Interviewer: What is the target?

Designer: A DUF4138 domain-containing protein from Sphingobacterium, possibly just one domain of it. The binder is a nanobody. Nothing here is measured: all structures and outcomes are computer predictions.

Interviewer: These are the sequences, each numbered sequentially rather than by an antibody scheme.

Target: MNYYFTLLFLVALQYVNAQESFVFKYLPQPQLKYETTGIYQTKAAGKLEGLFPFTMNLEGNNKVQSTTSTGAEVKQIIPYKTEILFVETSMKFNEQITPLKAPLSGSTIYGYYDENGKTKIDSIVNNTLDSLEKQHLKTEMEQNQFEDKTPNKPMKVGDSVEKTETVAFPVLGADQQEFLVKTKYTLQKIENGIGYLDATQTFKLKNPNEQVEVLPSSNGSGKVEFNIKHTYVSKKVTSANLHLKVKQDGYVMSCIISSNKSDITTASSLIR

Starting nanobody: EVQLVESGGGLVQAGGSLRLSCVASGITIENQLIAWYRQPPGNERDWVATIYYGVTEYADSVKGRFTVSRDNAKNTLYLQMNSLEPEDTATYYCWDLQSKIWGQGTLVTVSS

The two are predicted to dock like this:
């Protein structure tokens, strides 16, 4: 009796549920200017028990501005020039403010993106760095590829994709540790050519051991805006808390490491 | 290789002062948590003081009398001991948290 109305209603629901999709992959485009402002805060709080009373609080703050201008694509590579400025840098250790050196500040970096979108560095122009320091930075920056920061998978609203990264840093009272950071991205909506994603992070040791424990209270979260037309992340705001316990003969150290990051990027055309 | 070498111990009368040195090699003391310990004759090692960057902590028994400082250019840690008491008689050691290396110690004797 109402089959035609039911069918029309189902078709209308399908139109309401029809959604755009895109590939969540950073792909730099030719002849654009990308302007990024990054605000980064890291806090570390530690308490040593068992040997003697000791507490530490570390806070690092950075504000970084960068501009990348891309040239015309030739043979599937895109040349670029990046200018970097550390606008603000500070470190505070138990209420003592220590200026951070920002040797990369005022650098101009020349390079290209290869056919896979991987960043390559040709040269670094900086009057405060010697050739060995520039080579070290080149190696380090090429290891932190942009294409490794996105899952590089097609997504539609409601989809989730995961990416796992390895991060290494020193832990006081223990050997340097490697951590597996698993990020789950979920596409929440597409609106005005922007993909809006939520991110959640979990942490564990890459190599479990008796010295360091990652506590289950450790977590990370974030929000990501992806510009679909120009294939870049226009906004990334993340917060992470890593809770560690370091155990040695006769003492325990508890650490909480907090990271808050905000990256805002705009793209504009350089075509005349 | 990490090494810590203490020096400056000796005999001193009660109420006197003494400055101990701990010279480090194989590490840079500026970025290390280093502690002073002491071992009274026939007893266990007791914690005395700790320094890490600009933060110092002291055992209650020495607070106000002992001061830790360092000279980063000489890679050397100091323990200034004032108003010494016979109870301060001990072998004094420096210890690096990261490497877990002890120095060989320097003897301080405080006479009545």
């Amino acid at each position: 009796m109402n089959y035609y109305f039911t069918l029309l209603f189902l078709v209308a629901l399908q139109y309401v549920n029809a959604q755009e999709s895109f590939v969540f992959k950073y792909l730099p485009q030719p002849q654009l200017k990308y302007e990024t402002t990054g605000i980064y805060q890291t806090k570390a709080a530690g308490k040593l028990e068992g040997l003697f009373p000791f507490t530490m609080n570390l806070e690092g703050n950075n504000k970084v501005q960068s501009t990348t201008s891309t040239g015309a694509e030739v043979k599937q590579i895109i040349p670029y020039k990046t200018e970097i400025l550390f606008v603000e840098t500070s470190m505070k250790f138990n209420e003592q403010i220590t200026p951070l050196k920002a040797p990369l500040s005022g650098s101009t970096i020349y390079g290209y993106y290869d056919e896979n979108g991987k960043t390559k560095i040709d040269s670094i122009v900086n009057n405060t760095l010697d050739s060995l320091e520039k080579q070290h930075l080149k190696t380090e920056m090429e290891q932190n590829q942009f294409e490794d920061k996105t899952p590089n998978k097609p997504m539609k609203v409601g989809d989730s994709v995961e990416k796992t990264e390895t991060v290494a840093f020193p832990v006081l009272g223990a050997d340097q540790q490697e951590f597996l950071v698993k990020t789950k991205y979920t596409l929440q909506k597409i609106e005005n050519g922007i993909g809006y994603l939520d991110a959640t992070q979990t942490f564990k040791l890459k190599n479990p051991n008796e010295q360091v424990e990652v506590l289950p209270s450790s977590n990370g979260s974030g929000k990501v805006e992806f510009n679909i037309k120009h294939t870049y992340v226009s906004k990334k705001v993340t917060s992470a808390n890593l809770h560690l316990k370091v155990k040695q003969d006769g003492y325990v150290m508890s650490c909480i490491i907090s990271s808050n990051k905000s990256d805002i990027t705009t793209a504009s055309s350089l075509i005349r | 290789e990490v090494q810590l070498v203490e020096s400056g111990g000796g005999l001193v009368q009660a109420g006197g002062s003494l400055r101990l040195s701990c010279v480090a090699s194989g590490i840079t003391i500026e970025n290390q948590l280093i502690a002073w310990y002491r071992q009274p004759p026939g007893n266990e090692r007791d914690w005395v003081a700790t320094i890490y960057y600009g933060v110092t902590e002291y055992a209650d028994s020495v607070k106000g009398r002992f001061t830790v400082s360092r000279d980063n250019a000489k890679n050397t840690l100091y323990l200034q001991m004032n108003s010494l008491e016979p109870e301060d008689t001990a072998t004094y050691y420096c210890w690096d948290l990261q490497s877990k290396i002890w120095g060989q110690g320097t003897l301080v004797t405080v006479s009545s």

Where is the site?

Designer: On a largely hydrophobic surface of strands and loops. Target L51, F52, P53 and F54 meet the nanobody's CDRs and framework W47. CDR2 also reaches target F93, while CDR3 lies against the target's L172 to A174 loop, Q248 and Y251. The starting nanobody is our first baseline.

Interviewer: How do the binder mutations A35L and Y53M together affect binding?

Designer: Negatively, in the prediction. Originally, A35 in CDR1 touches target F52, and Y53 in CDR2 touches target F93. The new design has no reliable pose, so I can't blame either mutation individually.

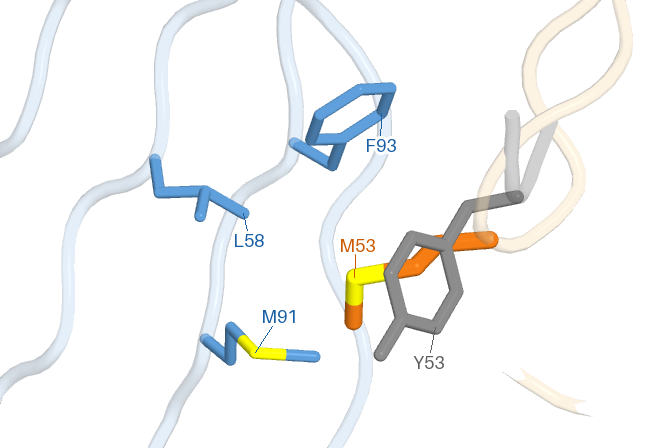
Y53M near target L58, M91 and F93, with the old side chain gray, the new one orange and target residues blue. Dashes in these pictures mark polar contacts in a single prediction; the text goes by what most predictions agree on, which may be fewer bonds.

Interviewer: Does Y52W in CDR2 increase binding, decrease it or leave it unchanged?

Designer: Predicted binding decreases. Binder Y52 lies against target F54, M56 and L172. Tryptophan may be too bulky there, though the complex is too uncertain to show it.

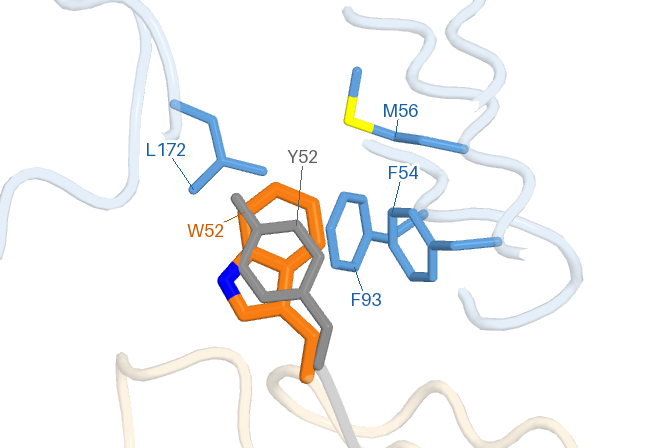
Y52W beside target F54, M56, F93 and L172.

Interviewer: True or false: Y52I makes a weaker binder.

Designer: True, as modelled. Again no dependable pose emerges. Isoleucine branches close to the backbone and may fit poorly where tyrosine fits, so hydrophobicity alone seems insufficient.

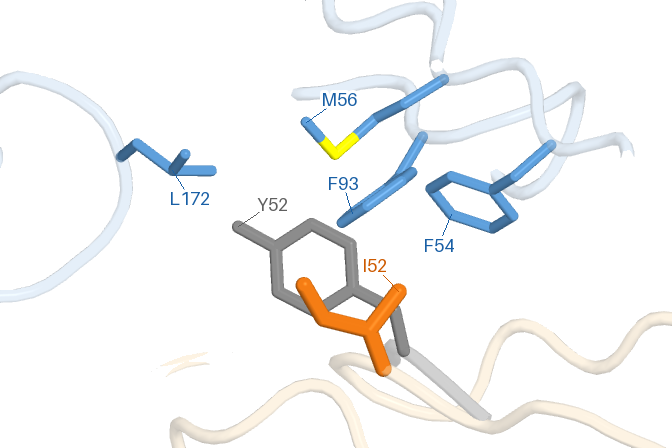
Y52I with target F54, M56, F93 and L172.

Interviewer: Would you keep or drop T50W, also in CDR2?

Designer: Keep it; predicted binding improves. Like threonine, tryptophan touches target F52 and F54, but it adds a hydrogen bond to the backbone of target P53. That bond and the broad ring plausibly outweigh binder V55 losing contact with target F54. This becomes the baseline.

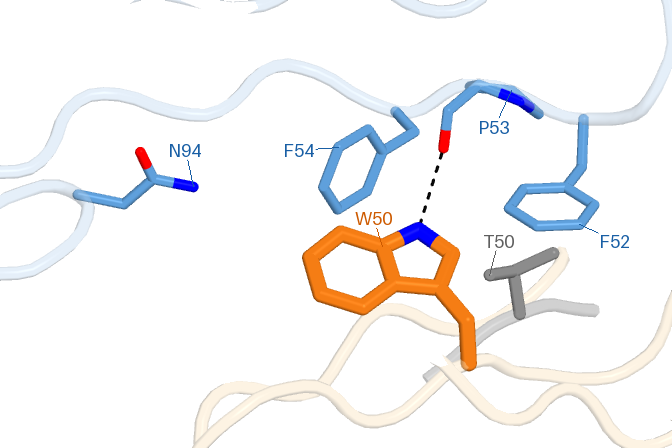
T50W among target F52, P53, F54 and N94.

Interviewer: Is W50V an improvement on that?

Designer: No, it's a predicted step backward. Valine still touches target F52 and F54, but offers less surface and cannot donate the hydrogen bond to target P53.

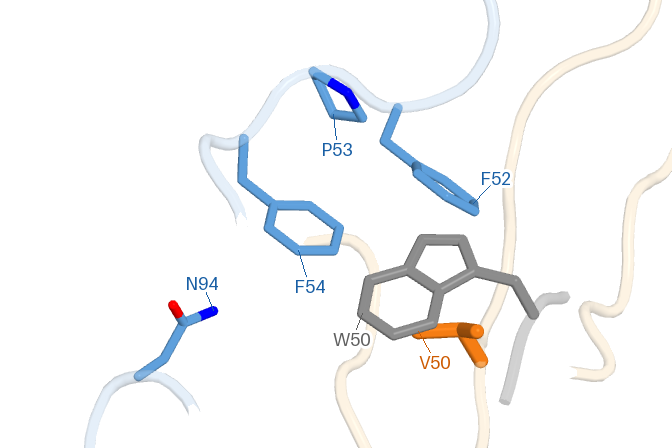
W50V beside target F52, P53, F54 and N94.

Interviewer: Does W50F improve affinity?

Designer: No, expected affinity drops sharply, and the binder can't be placed reliably. Phenylalanine lacks tryptophan's ring NH, so aromaticity apparently isn't enough. The contacts don't explain why it fares worse than valine. W50 stays.

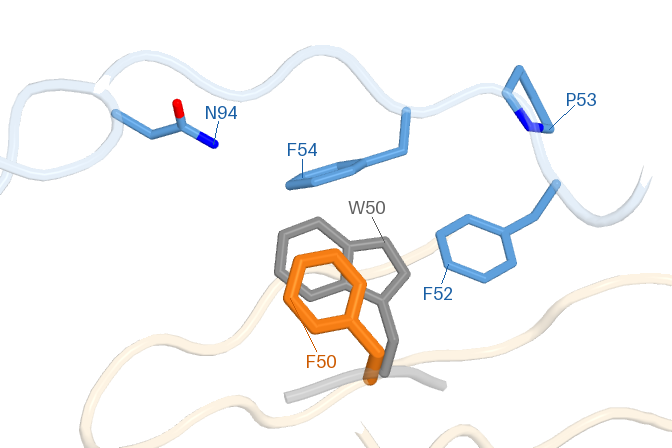
W50F with target F52, P53, F54 and N94.

Interviewer: How is binding affected by K100T in CDR3?

Designer: Negatively, the prediction says. Both side chains touch target Q248. Binder W95 gains contact with target Y251, and the backbones of binder L97 and Q98 gain hydrogen bonds to target Y251 and Q248, respectively. But Q98 loses its bond to the backbone of target G173, which may matter more. We keep K100.

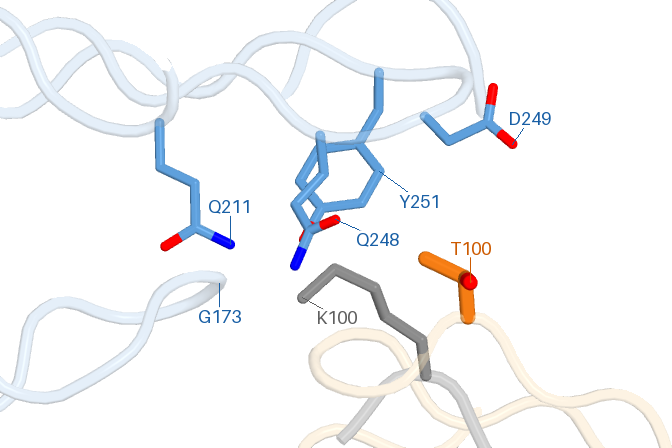
K100T near target G173, Q211, Q248, D249 and Y251.

Interviewer: Classify L33F with K100E: increased, decreased or unchanged binding?

Designer: Greatly decreased, as computed. In the baseline, L33 in CDR1 nestles against target F52, F54 and L172, and K100 touches target Q248. This design yields no trustworthy pose. Crowding by the ring or the reversed charge could be responsible; I can't separate them.

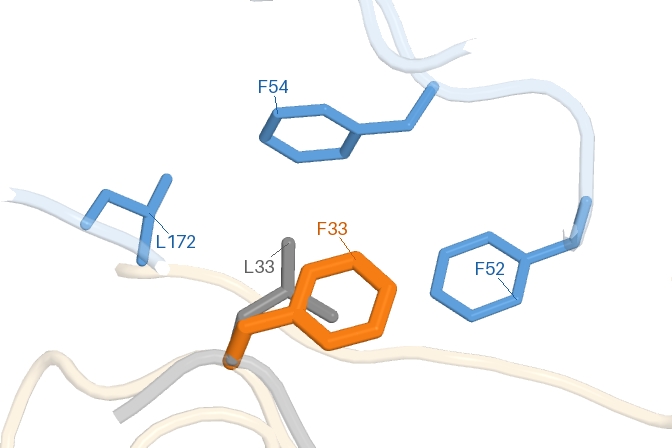
L33F, laid onto the earlier design's pose, with target F52, F54 and L172.

Interviewer: True or false: Y52M weakens the binder.

Designer: False, it's predicted to bind more strongly. Baseline Y52 touches target F54, M56, F93 and L172. Methionine keeps only F54 and F93, while binder Y53 gains target T98. A flexible, unbranched chain may let CDR2 settle better than tyrosine, tryptophan or isoleucine does. This is the new baseline.

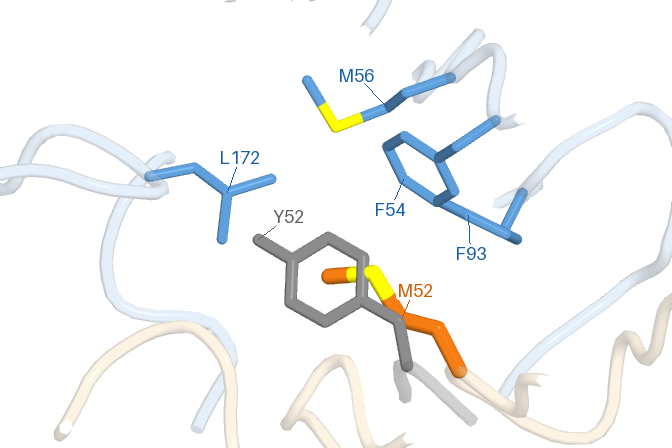
Y52M among target F54, M56, F93 and L172.

Interviewer: Keep or drop Y53F with G54Y in CDR2?

Designer: Drop the pair; modelled binding suffers. Binder Y53 hydrogen-bonds to target N2 and touches target M91, F93 and T98. Phenylalanine loses that bond and T98. Binder G54 only grazes target Q96, whereas its replacement reaches target T98 and P99. The added ring may displace its neighbor, but neither mutation is isolated.

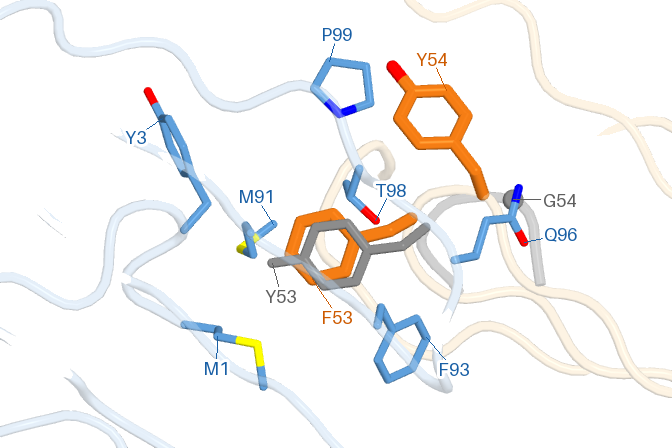
Y53F and G54Y near target M91, F93, Q96, T98 and P99.

Interviewer: Is Y53F with L97F in CDR3 better than the baseline?

Designer: Yes, a predicted improvement. Binder F53 gives up the bond to target N2 but retains target M91, F93 and T98. Binder F97 keeps leucine's contacts with target L172, G173 and Y251 and extends to target L48, L51 and M253. Binder K100 also gains packing and a hydrogen bond with target Y251. Filling that hydrophobic patch is a plausible cause, though the credit belongs to the pair. Both enter the baseline.

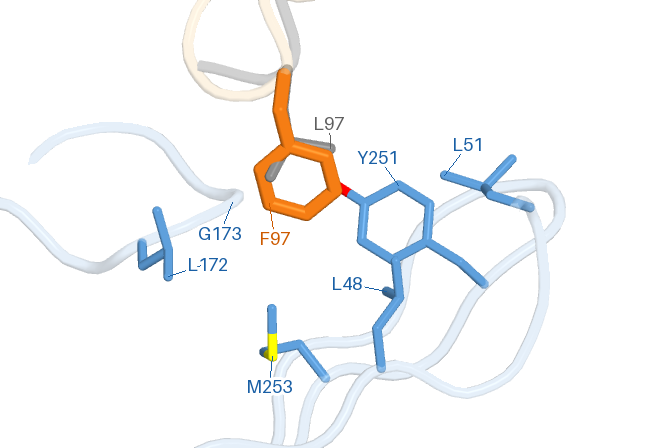
L97F amid target L48, L51, L172, G173, Y251 and M253.

Interviewer: Does L33I improve affinity?

Designer: No, predicted affinity falls a long way. Leucine now touches target F52 and F54; isoleucine keeps F54 but trades F52 for L172. Binder F97 also loses target L51, and binder K100 stops packing against target Y251. Merely moving a branch seems to unsettle CDR3 too.

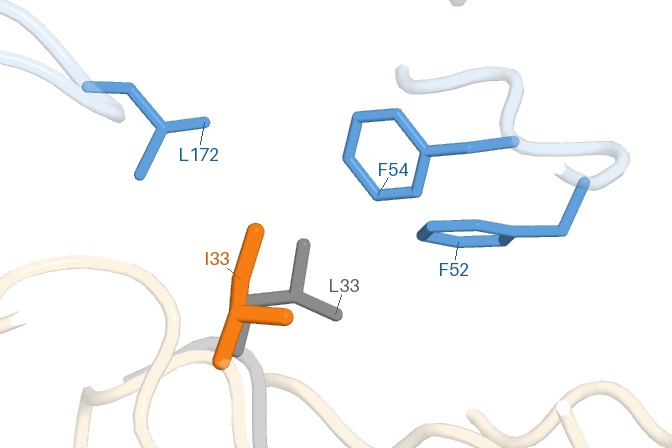
L33I beside target F52, F54 and L172.

Interviewer: What does Q98I do to binding?

Designer: It lowers it, in the model. Binder Q98 hydrogen-bonds to the backbone of target V171, G173 and A174. Isoleucine preserves the contact with target L172 but has no amide to make those bonds, which likely explains the loss.

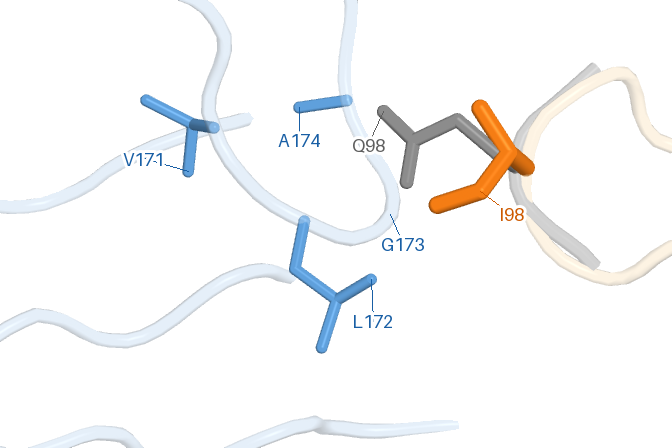
Q98I against target V171, L172, G173 and A174.

Interviewer: Is binding increased, decreased or unchanged by M52F with F53I?

Designer: Decreased, by prediction. At binder position 52, phenylalanine adds target M56 and L172 to F54 and F93, much like the original tyrosine. At 53, isoleucine retains only target F93, losing M91 and T98, and binder V55 loses target Q96. Either mutation could contribute, so the baseline stands.

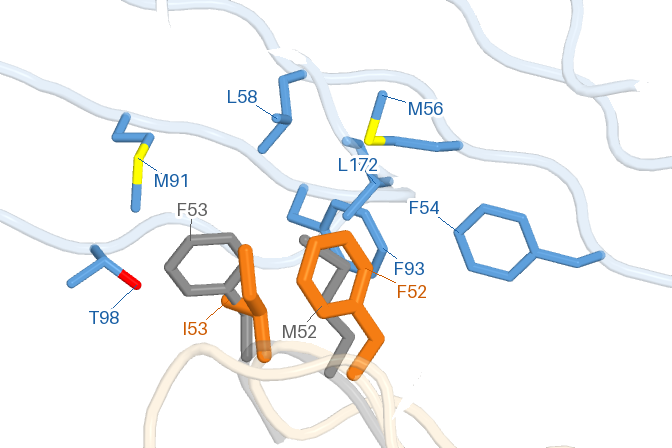
M52F and F53I with target F54, M56, M91, F93, T98 and L172.

Interviewer: True or false: K100R makes a weaker binder.

Designer: False; predicted binding barely shifts. Lysine hydrogen-bonds to the backbone of target G173 and to target Y251, which it also rests against. Arginine exchanges these for a salt bridge with target D175, apparently an even trade. K100 stays.

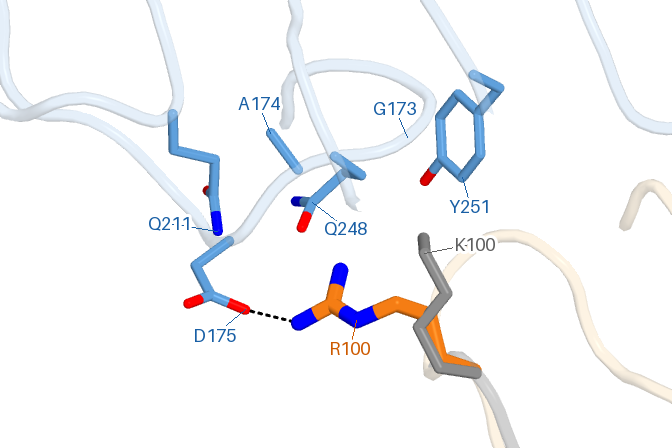
K100R near target G173, A174, D175, Q211, Q248 and Y251.

Interviewer: Which design is best overall?

Designer: The one carrying T50W, Y52M, Y53F and L97F. Its modelled interface is confident, and it is predicted to bind far better than the start.

Final sequence: EVQLVESGGGLVQAGGSLRLSCVASGITIENQLIAWYRQPPGNERDWVAWIMFGVTEYADSVKGRFTVSRDNAKNTLYLQMNSLEPEDTATYYCWDFQSKIWGQGTLVTVSS

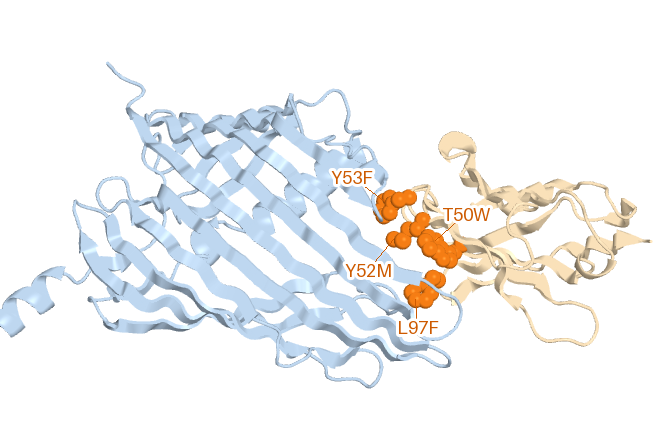
The final complex, with the target pale blue, the binder pale orange and side chains that differ from the start as orange spheres.

Interviewer: What does this target want from a binder?

Designer: The predictions favor well-fitted hydrophobic packing supported by hydrogen bonds to the target's backbone. Binder L33, A35, Y37, W47, W50 and W95 surround target F52, with tryptophan at 50 also bonding to target P53. Position 52 does best with flexible methionine against target F54 and F93. Phenylalanines at 53 and 97, favored as a pair, cover the patches around target M91 and Y251. Position 98 wants glutamine's amide for the loop around target G173, and 100 suits a long, positive lysine or arginine.

The predictions argue against isoleucine at binder positions 33, 52 or 98, tryptophan at 52, valine or phenylalanine at 50, and threonine at 100. Extra contacts alone don't make a better design.